Q: An arginine on a target loop meets two binder aspartates at this site. The target is glutathione S-transferase from Pseudomonadota, and the minibinder has 66 residues.

Target: MPHPILYSFRRCPYAMRARMGLLLAKRSVMLREILLKNKPADMLAASKKGTVPVLILNDGSVIDESLDIMQWALQQNDPANLLCIDNPSIQSDIDALIATCDGEFKGWLDKYKYADRHPDFPEEYYRQQGMHFLNVLEERLSTSNYLLGTAPTLADYAIFPFIRQFAHVDRQWFEQSSYPKIQDWLTKHLESDVFSKVMAKYPLWLDNHESFLFE

Starting binder: SQEEKMIEELKEEDPYLDEDDVEFFREYYKEYGPSTEEDYKKFYKFFTNYLNGDQKALEIFKEMVQ

The two are predicted to dock like this:
């Protein structure tokens, strides 16, 4: 009974998405932990992207987009109804929030992280551009416990790893910011049991060619 | 030393820092470690971007210092 193979770097927010989707769907995989400096040849052969996460299914097919891995897992088993299958309006909102996160917000986040490489504007300009998305999230969290209601959806789990990354660019600024609902929401996710399992340390695949059951 | 001070600072900021991360930091510091205070800030920032999961952080840093 072979499990799918997941190549992962636990610190990568895209890999965090994949790990969370698998855990929340209760879908077991054989985890191959990597470091970005030493990407396995078999991973690179399976995925033209060459980035983690990479999920290799039993039939040899490959899923190498983090959101696709989450959706693949939850489409098989979604005990918390994170996909919101009976609510097209919420599904549309989920899709829109994630699209903004992965597009516009991620673009500004990259420039905020690497402002030295983007000298046209100071670092705080790029932070301010990213704050447009934070304003949207703060407003939603001011009226509900999670981004789209009283319970989390796919949007919460797909987005919070990137908000974590934003917060870490300037931790003091974020702690002192006007985003108390985001801070509470982020803390709740970062202290959750699922995130603790996401960040669990495994020996590196390339050290001993060992993979580990991740469940 | 400056290297050890950086490691202690990383440990304080990142509850998930582990021995593999520290070993990698020492390898990278040995090869690309900063010689000036300005270089120290750049080195530290790019390494923390790596720790925050940016898949291209190390290649970006290598390009900047070469």
């Amino acid at each position: 009974m072979p499990h799918p193979i997941l190549y992962s770097f636990r610190r990568c927010p895209y890999a965090m998405r994949a790990r969370m989707g698998l855990l929340l769907a209760k879908r077991s995989v054989m985890l191959r932990e990597i470091l970005l400096k030493n990407k396995p040849a078999d991973m690179l052969a399976a995925s033209k992207k060459g980035t983690v996460p990479v999920l290799i299914l039993n039939d040899g097919s490959v899923i190498d987009e983090s959101l696709d891995i989450m959706q693949w897992a939850l489409q098989q088993n979604d005990p918390a109804n994170l996909l919101c299958i009976d609510n097209p309006s919420i599904q549309s909102d989920i899709d829109a929030l994630i699209a903004t996160c992965d597009g516009e917000f991620k673009g500004w986040l990259d420039k905020y992280k690497y402002a030295d490489r983007h000298p046209d504007f100071p670092e705080e300009y790029y932070r301010q551009q990213g704050m447009h998305f934070l304003n949207v999230l703060e407003e939603r969290l001011s009226t509900s416990n999670y981004l789209l209601g009283t319970a989390p959806t796919l949007a919460d789990y797909a987005i919070f790893p990137f908000i974590r990354q934003f917060a870490h660019v300037d931790r003091q600024w974020f702690e002192q910011s006007s985003y108390p609902k985001i801070q509470d929401w982020l803390t709740k996710h970062l202290e959750s049991d699922v995130f603790s399992k996401v960040m669990a340390k495994y020996p590196l695949w390339l050290d001993n060619h060992e993979s580990f059951l991740f469940e | 030393s400056q290297e050890e001070k950086m490691i202690e600072e990383l440990k304080e900021e990142d509850p998930y820092l582990d021995e593999d991360d520290v070993e990698f930091f020492r390898e990278y510091y040995k090869e690309y470690g900063p010689s000036t205070e300005e270089d120290y800030k750049k080195f530290y920032k790019f390494f923390t971007n790596y720790l925050n999961g940016d898949q291209k952080a190390l290649e970006i840093f290598k390009e900047m210092v070469q």

How do they fit together?

A: That arginine, R11, forms salt bridges with binder D14 and D21. Binder Y16 rests against target F195 and M199, while several residues in and between the binder's third and fourth helices touch target Y114. All structures and binding outcomes here come from a prediction model, not from measurement.

Q: What does Q55R do in the binder's fourth helix?

A: It is strongly disfavored by the calculation. Q55 fits against target C12, L36 and T51 and hydrogen-bonds to the V52 backbone. Arginine may be too long for that space, but the mutant cannot be placed reliably, so its contacts are unknown.

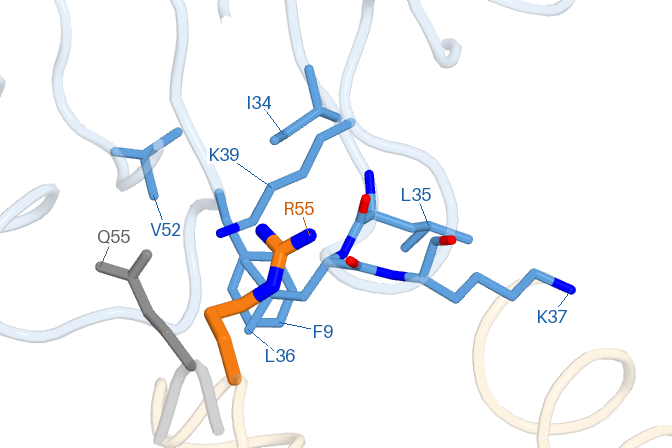
Q55R is overlaid on the earlier pose near target L36 and V52, with the old side chain gray, the new one orange and target residues blue. The close-ups each come from a single predicted structure, whose polar contacts are dashed; the text follows the consensus of the predictions, so the two can differ.

Q: And F24W, in the second helix?

A: It is predicted to diminish binding. Either ring lies against target K37, so the contacts leave the decline unexplained.

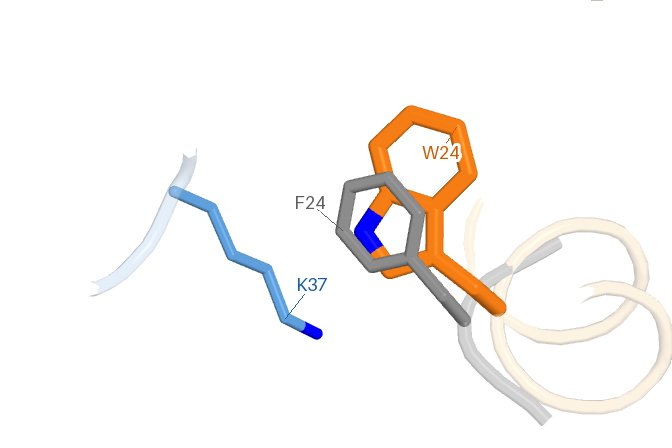
F24W is shown beside target K37.

Q: What about D21E with G33N?

A: This mutant is superior by the score and becomes the best design so far. In the second helix, E21 keeps the salt bridge to target R11 and adds R10, plausibly through its longer reach. Loop position 33 makes no lasting contact, though neither edit is tested alone.

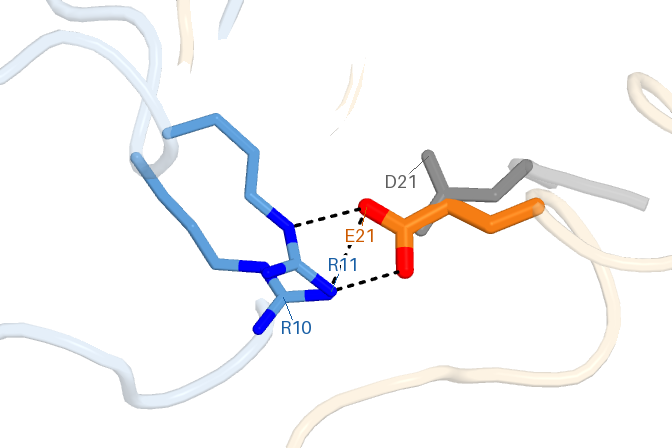
D21E is shown with target R10 and R11.

Q: How does F46L fare in the third helix?

A: It is predicted to be helpful and is carried forward. F46 has no stable contact by now, and leucine only grazes target Y114. The benefit may be indirect, as binder Y16 gains contact with target S196, and binder T48 with target H168.

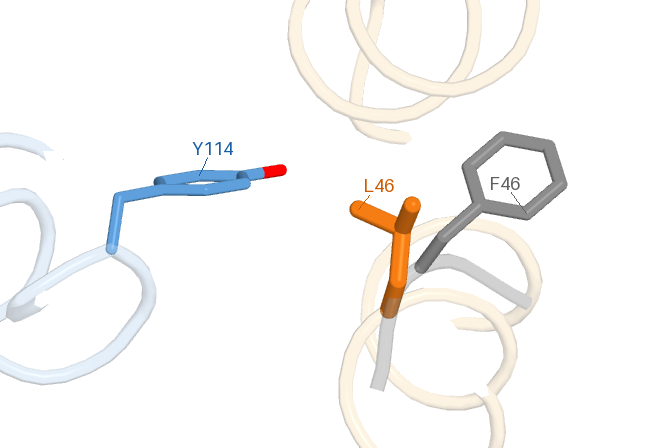
F46L appears beside target Y114.

Q: What happens with the loop edits D14N and Y16D?

A: Together they are predicted to be very harmful. Position 14 trades its salt bridge with target R11 for a hydrogen bond to R171. D16 pairs with R11 but loses tyrosine's packing against target F195, S196 and M199, a largely hydrophobic patch that probably suits aspartate poorly.

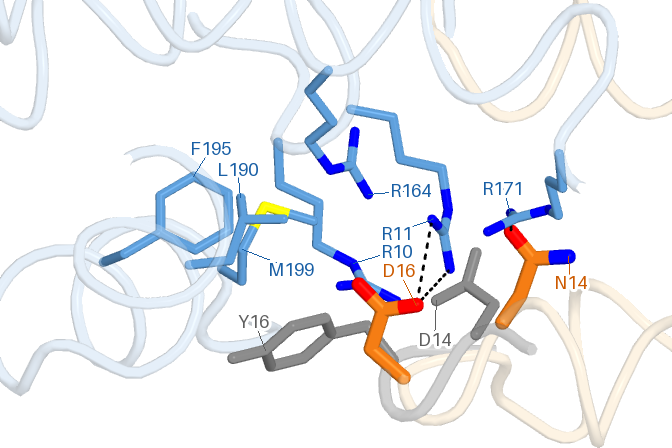
Y16D and D14N are shown among target R11, R171, F195 and M199.

Q: And E13R with K56Y?

A: The mutant is far inferior by the score. In the first helix, E13's salt bridge to target R171 gives way to neighboring positive charges, a plausible cost. Position 56 touches target Y114 either way, but its share cannot be separated.

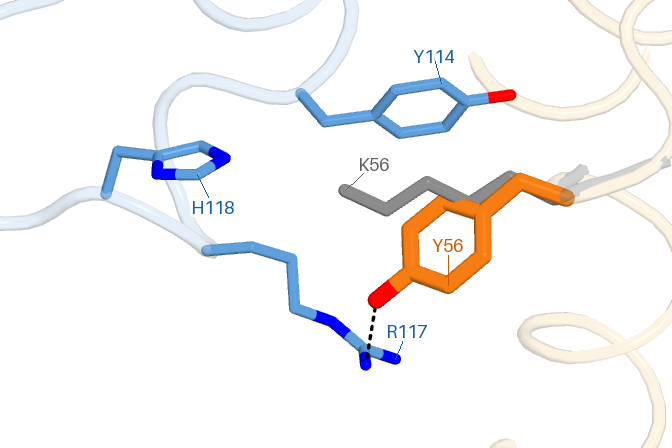
K56Y appears near target Y114, R117 and H118.

Q: What do Q2E and L58T do?

A: They are predicted to boost binding, and both are kept. In the fourth helix, L58 touches target K37, whereas threonine also meets L36, perhaps fitting more snugly. Position 2 has no persistent contact, but the credit belongs to the pair.

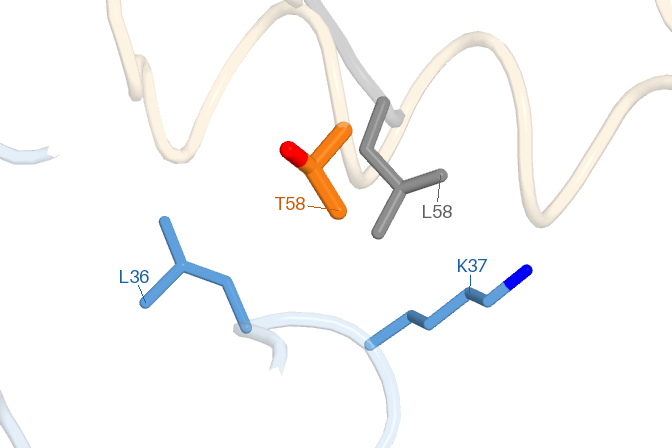
L58T is shown with target L36 and K37.

Q: What about Y16T alone?

A: The calculation strongly disfavors it. Threonine hydrogen-bonds to target R11, but the backbone bonds to R10 and R11 go, along with the packing on F195, S196 and M199. Aspartate loses that packing too, suggesting that the patch needs a large side chain.

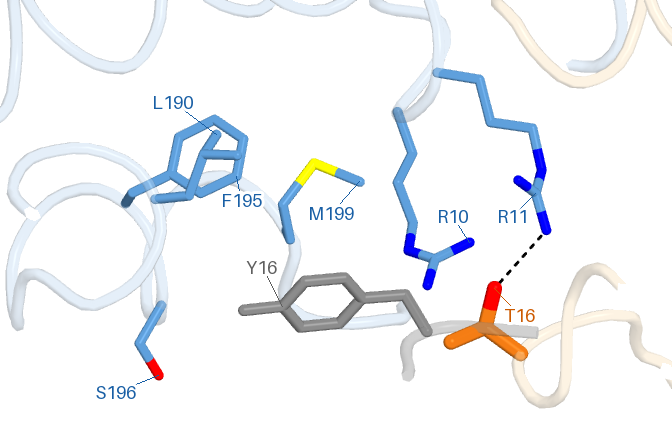
Y16T appears among target R10, R11, F195, S196 and M199.

Q: How do N52Y and K62W fare?

A: They are predicted to diminish binding sharply. In the third helix, Y52 retains asparagine's hydrogen bonds to target Q165 and H168, while some packing moves from Q165 to R164. W62 leans on target K37, which lysine only brushes. Added bulk may be responsible, but the contacts do not settle it.

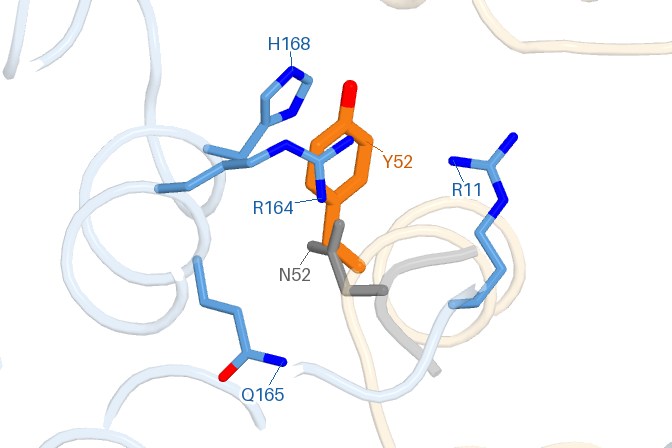
N52Y is shown near target R164, Q165 and H168.

Q: And L51V with G53R?

A: This pair is far inferior by the score. Binder L51 and G53 both hydrogen-bond to target R11 through their backbones. Those bonds disappear, R53 lies against target K113 and Y114, and the binder shifts. Glycine may permit a turn that arginine resists, though valine could also contribute.

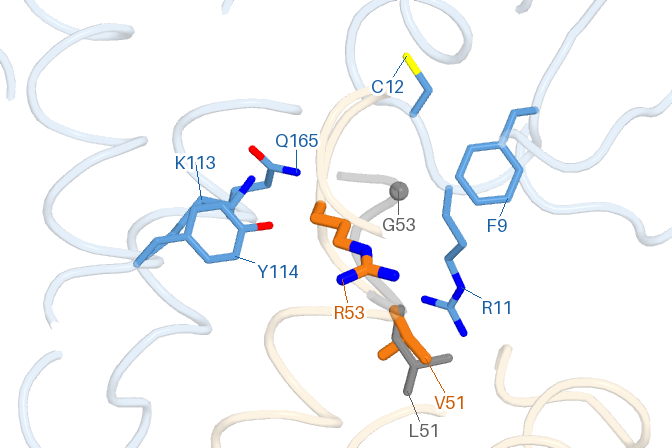
G53R and L51V appear with target R11, K113 and Y114.

Q: What comes of Y28L with K56D?

A: The mutant is predicted to be very harmful. Position 28, in the second helix, loses a faint contact with target K37. Position 56 leaves target Y114 for L36 and K37, suggesting that the charge reversal rearranges the fourth helix's contacts.

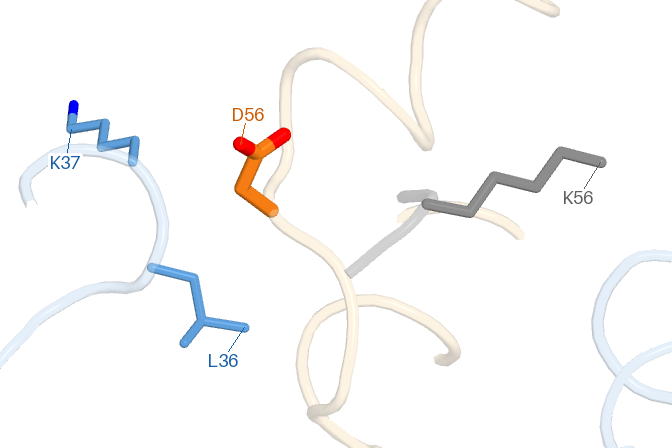
K56D is shown by target L36 and K37, with the old binder overlaid on the new pose.

Q: And D14Y with Y28A?

A: These are heavily disfavored by the calculation. Tyrosine touches target R11 but cannot replace aspartate's salt bridge, and A28 loses the light contact with target K37. Salt bridges from binder D18 to target R10 and binder D20 to target K201 also vanish, so the wider charge network may be disturbed.

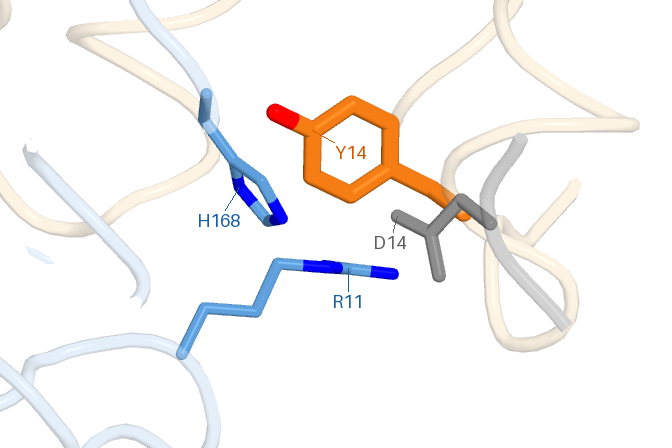
D14Y appears with target R11 and H168.

Q: What about M6Q with L17I?

A: The mutant is inferior by the score. Position 6, in the first helix, has no regular target partner, and loop position 17 only skims target R11 with either residue. The contacts offer no explanation.

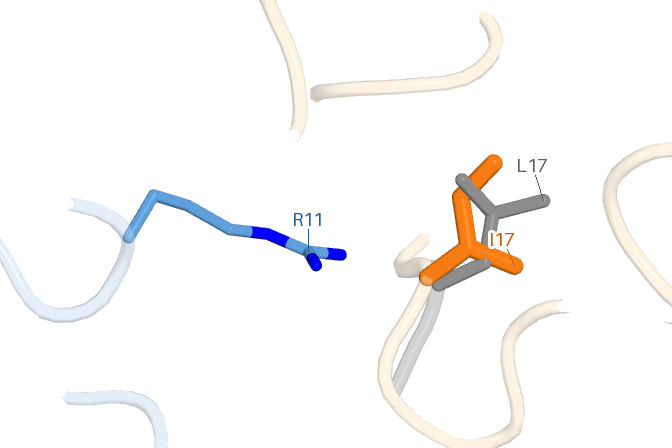
L17I is shown beside target R11.

Q: What does I60R do in the fourth helix?

A: It is predicted to diminish binding greatly. Isoleucine rests against target R117. Arginine reaches target Y114 but brings a positive charge close to R117, so repulsion is a likely cause.

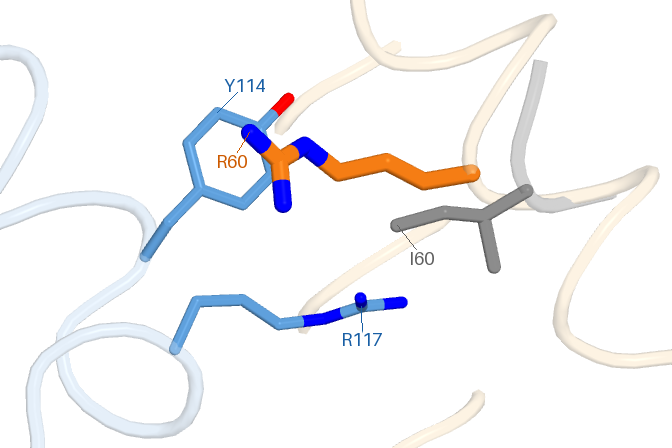
I60R appears with target Y114 and R117.

Q: How about L46F with L51E?

A: The calculation strongly disfavors them. Restoring F46 undoes an earlier gain and removes the slight contact with target Y114. E51 forms a salt bridge to target R11 in place of leucine's backbone hydrogen bond. Geometry may matter more here than another charge pair, though the edits' effects are entangled.

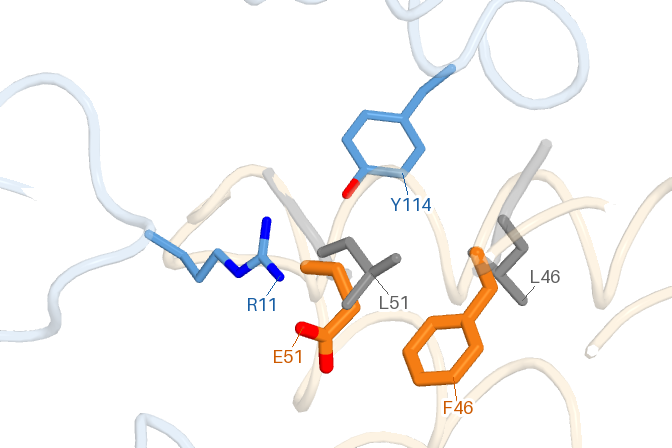
L51E and L46F are shown with target R11 and Y114.

Q: And F24E with T48K?

A: They are predicted to be harmless but no improvement, so the best design so far stands. E24 replaces packing on target L35 and K37 with a salt bridge to K37. K48 replaces packing on target H168 with a hydrogen bond to its backbone. The exchanges may roughly balance.

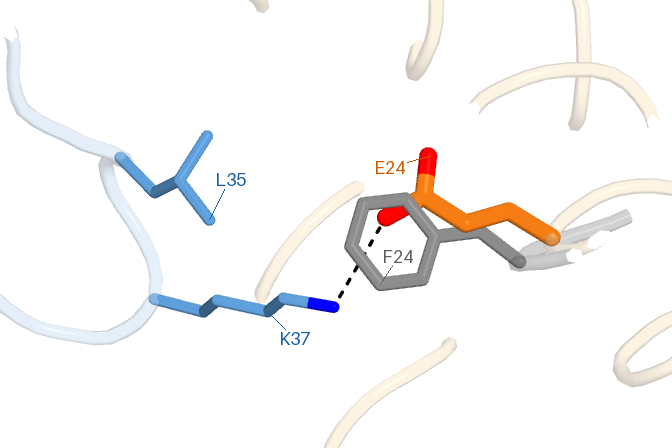
F24E appears beside target L35 and K37.

Q: Which design comes out best overall?

A: The one carrying Q2E, D21E, G33N, F46L and L58T. It is far superior to the start by the score, and its interface is predicted with confidence.

Final binder: SEEEKMIEELKEEDPYLDEDEVEFFREYYKEYNPSTEEDYKKFYKLFTNYLNGDQKATEIFKEMVQ

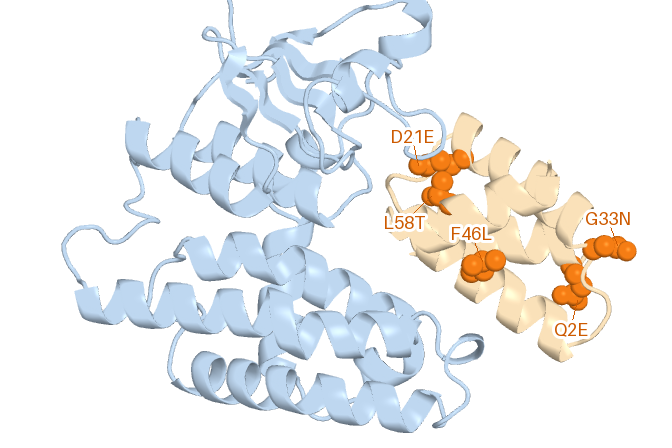
The whole complex is shown with the target pale blue, the binder pale orange and side chains that differ from the start as orange spheres.

Q: What does this target want from a binder?

A: The predictions favor acidic binder residues facing the target's positive charges: E13 at R171, D14 and E21 around R11, D18 and D20 at K201, and D54 at K113. They also favor a large aromatic residue at binder position 16, covering target F195 and M199.

The preferred binder keeps L51, N52 and G53, whose backbones bond to target R11 and Q165, and places N49, D54, K56 and A57 around target Y114. It has leucine at 46, glutamine at 55 and threonine at 58, with nonpolar I60 against target R117. Binder positions 24 and 48 tolerate charged replacements, at least together.

The predictions argue against shrinking binder Y16, putting arginine at 55, or adding positive charge beside target R117. Paired edits suggest similar caution about positive charge near target R171, removing the acid at binder position 14, or altering positions 51 to 53.